# Fitting a helical minibinder to a protein adenylyltransferase

How does a binder cover oily side chains that lie among charged ones? On this protein adenylyltransferase, the site mixes tyrosines and a methionine with lysines, an arginine and acidic residues. Burying nonpolar surface is generally rewarding, whereas burying a charge without a partner is costly.

Target sequence: MIYFGGETMQKNNVNKELLIDFFKTNKEYFQKEFHIKEIGIFGSYARGEEKPGSDIDLLVEFDESIQDIYDVKMKLKEILKEKFGKETDIARKKYLKQRVKDKILKDTIYV

Starting minibinder, 90 residues: GEEELRELEEERDRVADVVQAIDRQLAGVYKIEKKLRRIIRNGEPGAEEAKELLKIYEGRREALKAKGRAYKKKYDVVEKKIEEARRALQ

A model of the two together, with the target as the first chain:
């Protein structure tokens, strides 16, 4: 069970450690309910360079059997917006060009 | 040979671009649907127009989902051809 209790103060102090802890604590939930095989954090948060307006950048691998992942992606973005007050950009690992994938993977912290 | 593989990789990249564009279009449609649902739920001015517009956007969402499924299948076909072409060059 995921506890989404509203701690609005946490939305202003989001960093990679908080994000990693959140995804690790809720790993089974995201695997079961969101059909996620793998989640990584990349971009400014992974590098520790985030600013107050920075979006959360996630690299996600979904179960191949899911065909209509749109609703799942939007629910994930809503959860993160509600929990952390941040917009989320979800990159799908499968559809990345190899050059872009190699670059992103260097920064990615998997949970 | 090598020219065929390069052409396949370019096709895969074009298909992936379409998939990603569809994903972005779906995100936009969802955002509009959410706004319309809020207007309806709260009884704001324009709620009846919002109900009609919501039906239009729901239709667009379903059409985009179907297009997305088609392009995802195309991506998988091209990727299989790339794997076969690479194996043949070894």
């Amino acid at each position: 069970m995921i506890y989404f209790g509203g701690e609005t103060m946490q939305k202003n102090n989001v960093n990679k450690e908080l994000l990693i802890d959140f995804f690790k604590t809720n790993k089974e939930y995201f695997q079961k309910e969101f059909h996620i095989k793998e989640i990584g954090i990349f971009g400014s948060y992974a590098r520790g360079e985030e600013k107050p307006g920075s979006d959360i950048d996630l690299l996600v691998e979904f179960d191949e059997s899911i065909q209509d992942i749109y609703d799942v992606k939007m629910k994930l973005k809503e959860i993160l917006k509600e929990k952390f007050g941040k917009e989320t950009d979800i990159a799908r690992k499968k559809y990345l060009k190899q050059r872009v994938k190699d670059k992103i993977l260097k920064d990615t912290i998997y949970v | 040979g090598e020219e065929e593989l390069r052409e396949l990789e370019e096709e895969r990249d074009r298909v992936a671009d379409v998939v990603q564009a569809i994903d972005r279009q779906l995100a936009g449609v969802y955002k509009i649907e959410k706004k319309l649902r809020r207007i309806i739920r709260n009884g704001e001015p324009g709620a009846e127009e919002a109900k009609e517009l919501l039906k239009i956007y729901e239709g667009r969402r379903e059409a985009l989902k179907a297009k997305g499924r088609a392009y995802k299948k195309k991506y998988d076909v091209v990727e299989k051809k790339i794997e076969e072409a690479r194996r043949a060059l070894q």

The structures and binding outcomes described here all come from computer prediction, not from measurement.

Two binder helices face the site, where the target presents Tyr70 near the acidic Asp68 and Asp71, and Tyr95 near the basic Arg92, Lys94 and Lys97. Each mutant is built on, and compared with, the best design so far, called the incumbent. Swaps always refer to the binder.

## Y30W

Engineered into the starting design, Y30W is predicted to preserve binding. Binder Tyr30, in helix 1, rests on target Met74 and hydrogen-bonds to Glu78. Tryptophan keeps the methionine contact but drops the bond, suggesting that this bond is dispensable. Tyrosine stays.

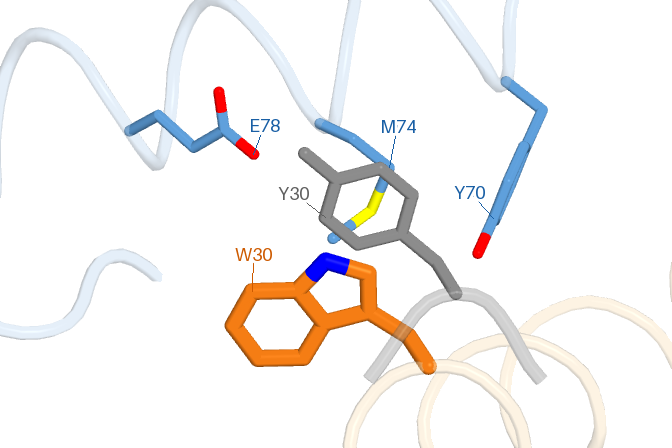
Y30W beside target Tyr70, Met74 and Glu78, with the old side chain gray, the new one orange and target residues blue. Throughout, dashed lines are the polar contacts of just the one model drawn; the discussion ignores those that don't recur across predictions.

## K72F

For K72F, the predicted outcome is a binder on par with the incumbent. Binder Lys72, in helix 2, sits uncomfortably near the like charge of target Arg92. Phenylalanine removes that charge and touches Ile69, Tyr70, Arg92 and Tyr95. However, helix 1 loses contacts with target Tyr95 and Lys97, perhaps cancelling the gain. The swap is dropped.

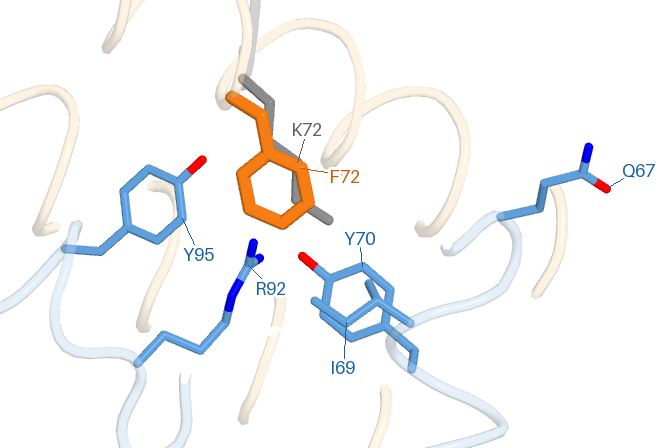
K72F among target Ile69, Tyr70, Arg92 and Tyr95.

## A16G+L26I

Against this target, A16G+L26I has essentially no computed effect. In helix 1, glycine gives up most of binder Ala16's contact with target Tyr95. Ile26 lies against target Tyr70 as leucine does, but without the backbone hydrogen bond. Salt bridges to target Asp68 and Asp71 also lapse, apparently at little net cost. The incumbent stands.

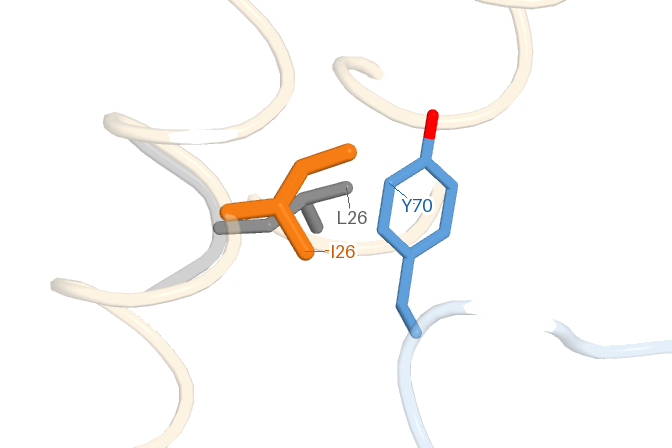
L26I next to target Tyr70.

## L26K+Y75Q

Introduced together, L26K+Y75Q are predicted to loosen binding severely. No reliable bound arrangement emerges, so only the old contacts can guide us. Lysine puts a charge where binder Leu26 covers target Tyr70, and glutamine removes the helix 2 ring that lies on target Lys94 and Tyr95. Either could be responsible, and both are discarded.

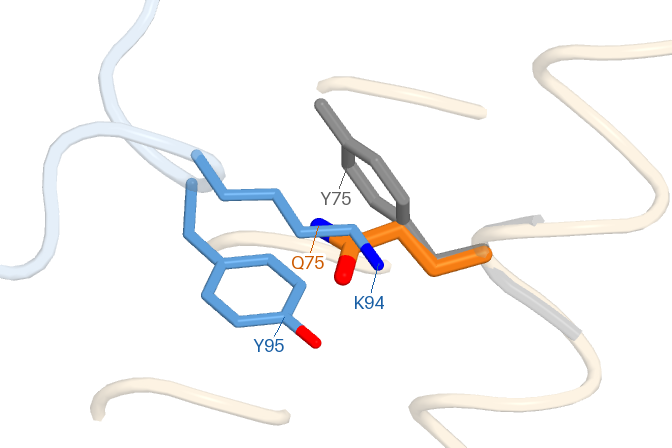
Y75Q laid onto the earlier design's pose, by target Lys94 and Tyr95.

## A16G+Q20I+A85V

The mutant A16G+Q20I+A85V is predicted to bind more tightly than the incumbent. In helix 1, binder Gln20 hydrogen-bonds to the backbone of target Tyr95; isoleucine instead nestles against Tyr95 and Leu96. Gly16 only grazes Tyr95, and position 85 has no lasting target contact before or after. The added nonpolar packing is a plausible cause, though Q20I is not tested alone. This becomes the incumbent.

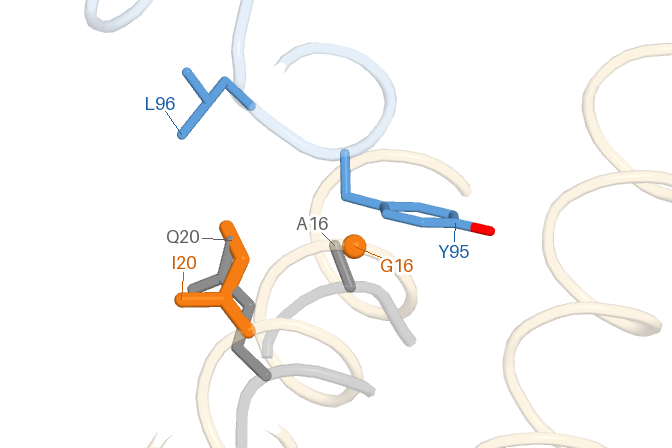
Q20I and A16G near target Tyr95 and Leu96.

## D13E+D23E

The modelled effect of D13E+D23E is strongly unfavorable. Each helix 1 acid grows by one methylene. Binder residue 13 leaves target Lys97 for a salt bridge with Arg99, while residue 23 still pairs with Lys73 and Arg92. Binder Ile20 slips off target Leu96, and binder Lys72 off Tyr95. The longer acids may shift the fit, but the contacts hardly explain so large a loss. Neither is kept.

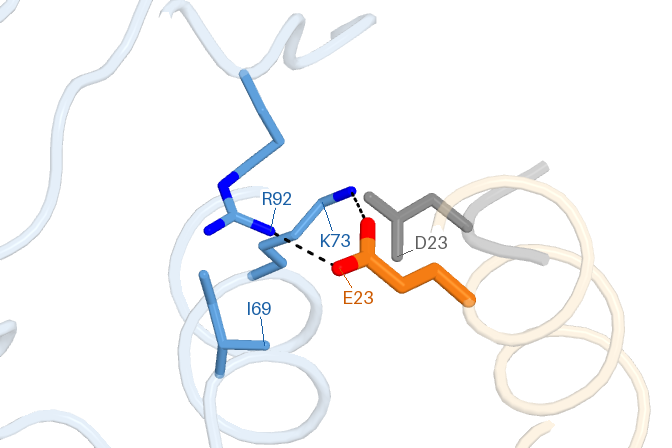
D23E with target Ile69, Lys73 and Arg92.

## D23A+L26N

Built into the incumbent, D23A+L26N is expected to weaken binding sharply. The binder no longer settles convincingly on the site. Alanine cannot replace binder Asp23's salt bridges to target Lys73 and Arg92, and asparagine offers target Tyr70 a polar amide in place of leucine. Their shares of the damage cannot be separated, and the mutant is rejected.

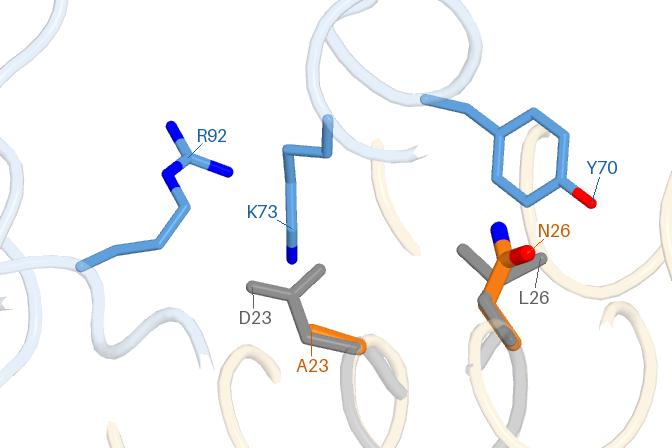
D23A and L26N placed on the earlier design's pose, with target Tyr70, Lys73 and Arg92.

## K72M

For K72M, the prediction is a tighter binder than the incumbent. Methionine removes the positive charge near target Arg92, keeps the Tyr95 contact and reaches Tyr70. Elsewhere, binder Tyr30 and Lys65 both engage target Asp71. Phenylalanine also removes the charge, yet brings no gain in the starting design, so methionine's slim, flexible shape may matter too. K72M is carried forward.

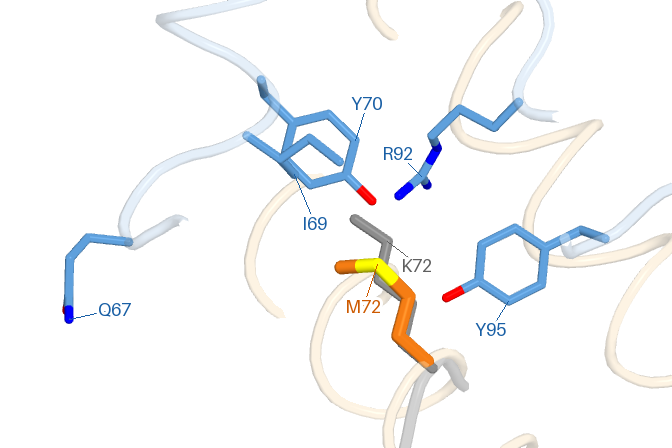
K72M amid target Ile69, Tyr70, Arg92 and Tyr95.

## G68E+M72P

G68E+M72P is unfavorable for predicted binding. In helix 2, binder Gly68 scarcely meets the target, whereas glutamate hydrogen-bonds to the backbone of target Ile69 and Tyr70. Proline, though, forfeits methionine's packing on both tyrosines, and binder Asp23 loses its bridge to target Arg92. Proline also lacks the backbone NH that a helix needs, making it the likelier culprit. The incumbent remains.

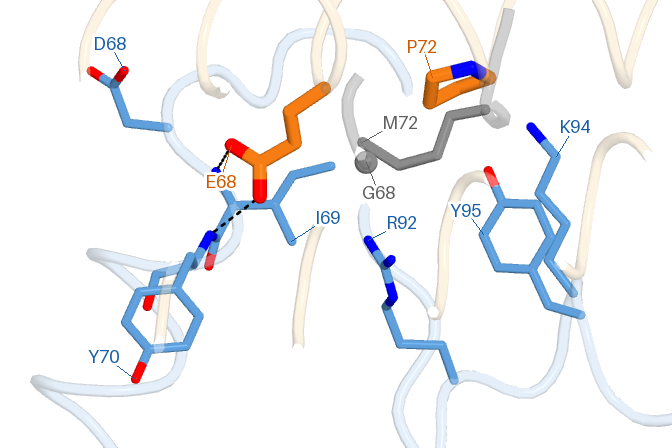
M72P and G68E facing target Asp68, Ile69, Tyr70, Arg92 and Tyr95.

## L26R

On its own, L26R is predicted to loosen binding. Arginine still touches target Tyr70 and adds a salt bridge to Asp68. But binder Lys65 loses both target Tyr70 and Asp71, and binder Tyr30 loses its bond to Asp71. The new ion pair seems to disrupt more than it contributes, so it is not adopted.

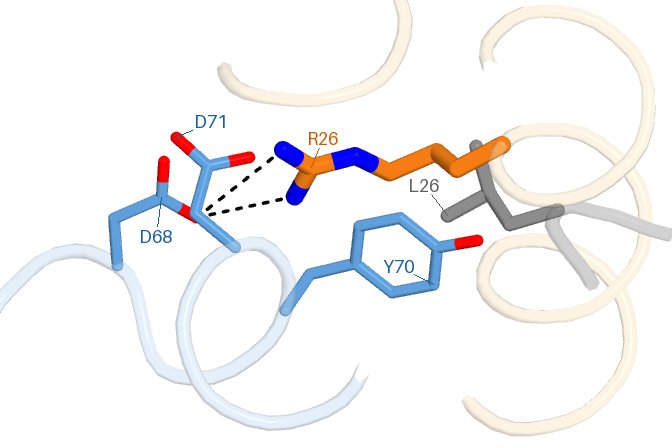
L26R alongside target Asp68, Tyr70 and Asp71.

## L26I+E33V

With L26I+E33V, the predicted outcome is tighter binding than the incumbent's. Binder Ile26 maintains the nonpolar contact with target Tyr70, while binder Met72 comes off that ring. Position 33, farther along helix 1, holds no steady target contact as glutamate or valine. The contacts do not explain the gain, and L26I was earlier part of a neutral pair. Both swaps join the incumbent.

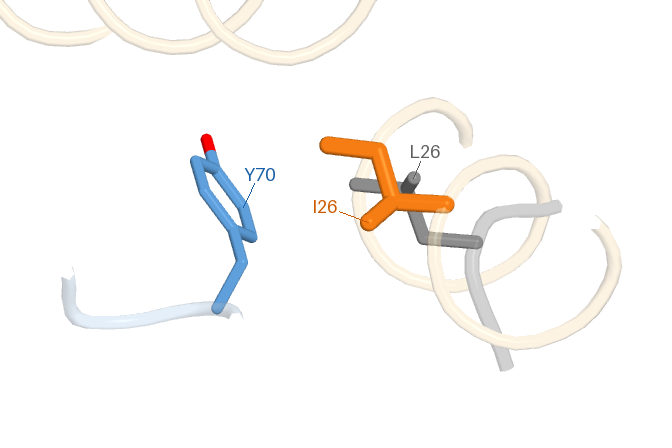
L26I against target Tyr70.

## K65L+D76Y

Computed binding responds very unfavorably to K65L+D76Y. No trustworthy complex is obtained. In the incumbent's helix 2, Lys65 pairs with target Asp68 and leans on Tyr70, while Asp76 pairs with target Lys94. Removing both complementary charges may leave the helix poorly anchored, although tyrosine's bulk could also interfere. Both swaps are set aside.

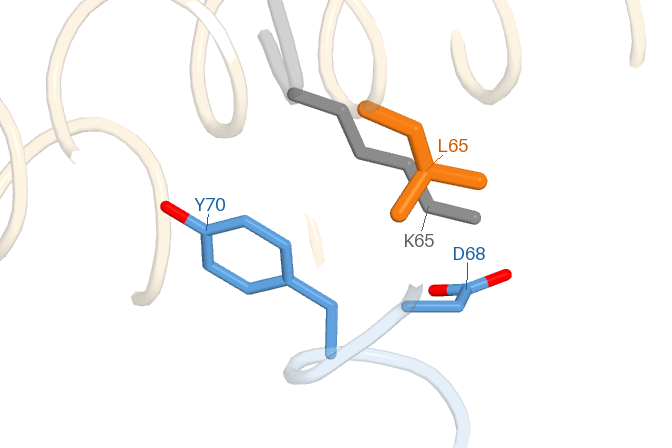
K65L close to target Asp68 and Tyr70.

## K34A+Y75H

Added to the incumbent, K34A+Y75H is predicted to tighten binding. Binder His75 still lies on target Lys94 and Tyr95, without tyrosine's hydrogen bond to the Lys94 backbone. Alanine ends binder Lys34's glancing contact with target Glu78. A smaller ring apparently suffices, but no new contact accounts for the improvement and neither swap is isolated. This is the new incumbent.

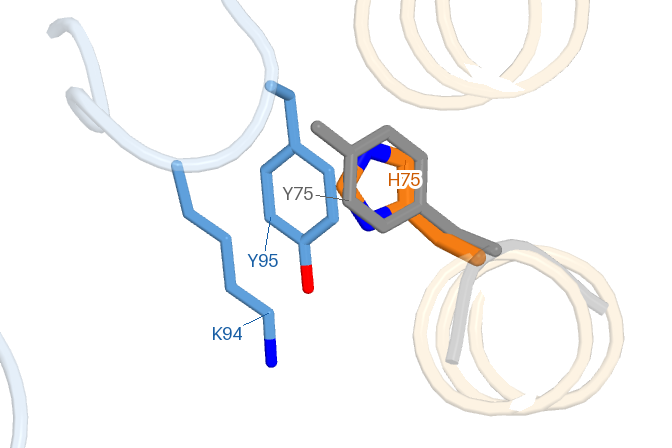
Y75H at target Lys94 and Tyr95.

## D17T+Y30H+D76S

The mutant D17T+Y30H+D76S is expected to bind more loosely than the incumbent. Binder Thr17 and Ser76 give up the salt bridges to target Lys97 and Lys94, respectively. Binder His30 keeps target Met74, but leaves Tyr70 and bonds to Glu78 instead of Asp71. Weaker charge pairing and reduced tyrosine coverage could both contribute. None of the three is retained.

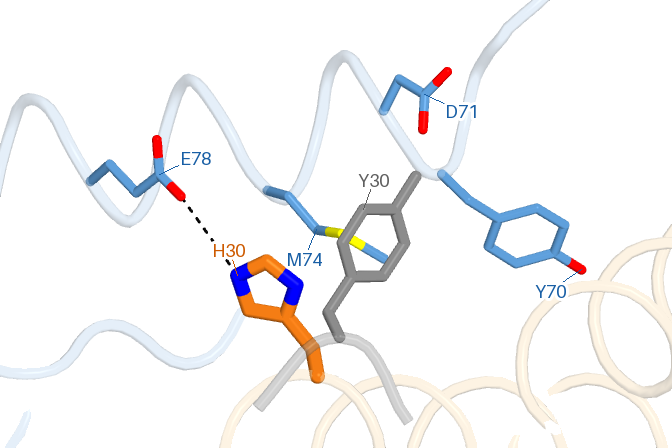
Y30H with target Tyr70, Asp71, Met74 and Glu78.

## D17A

D17A has no appreciable effect on predicted binding. Alanine abandons the salt bridge from helix 1 to target Lys97 and merely brushes Tyr95. That bridge therefore seems to be worth little, which points toward positions 30 or 76 in the preceding mutant. With nothing gained, binder Asp17 stays.

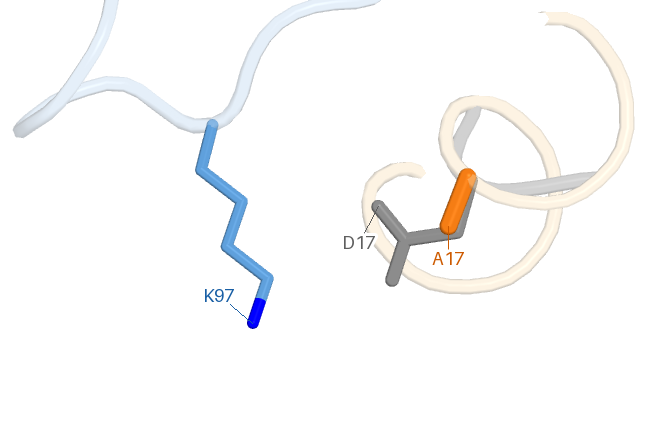
D17A near target Lys97.

## D23E+H75N

Engineered into the incumbent, D23E+H75N is predicted to preserve binding. Binder Glu23 keeps the bridges to target Lys73 and Arg92 and also touches Tyr70. Binder Asn75 retains Tyr95 but releases Lys94. Glutamate can thus be tolerated at 23, which casts suspicion on D13E in the earlier pairing, although the backgrounds differ. The incumbent is unchanged.

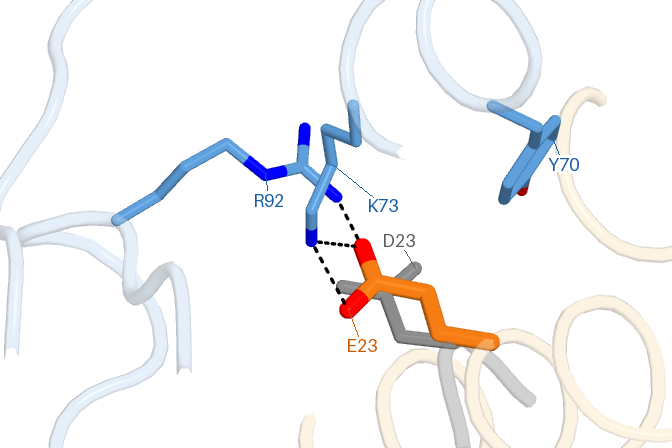
D23E beside target Tyr70, Lys73 and Arg92.

## What the target wants

The best design overall carries A16G+Q20I+L26I+E33V+K34A+K72M+Y75H+A85V. It is predicted to bind far better than the starting design, through a confidently modelled interface.

Final sequence: GEEELRELEEERDRVGDVVIAIDRQIAGVYKIVAKLRRIIRNGEPGAEEAKELLKIYEGRREALKAKGRAYMKKHDVVEKKIEEVRRALQ

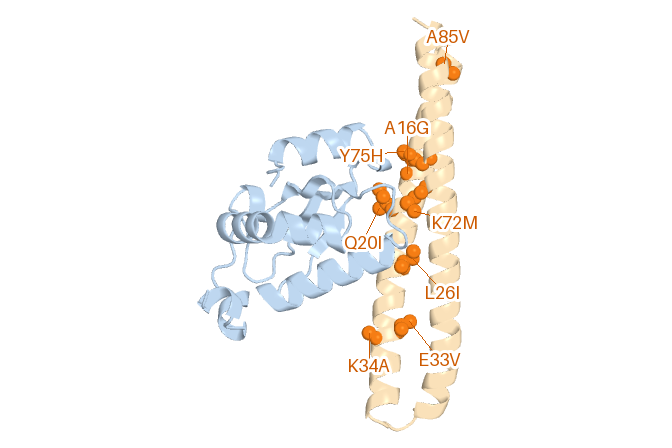
The final complex, with the target pale blue, the binder pale orange and side chains that differ from the start as orange spheres.

The predictions favor close packing on both target tyrosines. Binder Ile26, Tyr30 and Lys65 cover target Tyr70, while binder Val19, Ile20, Met72 and His75 cover Tyr95. Favored side chains are aliphatic at 20 and 26, flexible and uncharged at 72, and large and aromatic at 30, over target Met74. Position 75 accepts a ring or, in one combination, asparagine.

Around this packing, the predictions favor an acid at binder 23 for target Lys73 and Arg92, lysine at 65 for target Asp68, and aspartate at 76 for target Lys94, though that evidence comes from combined swaps. The bridge from binder Asp17 appears optional.

The choices to avoid are charged or polar residues at binder 26, proline at 72 and possibly glutamate at 13, with only arginine at 26 tested alone. On this surface, an extra salt bridge does not by itself promise tighter predicted binding.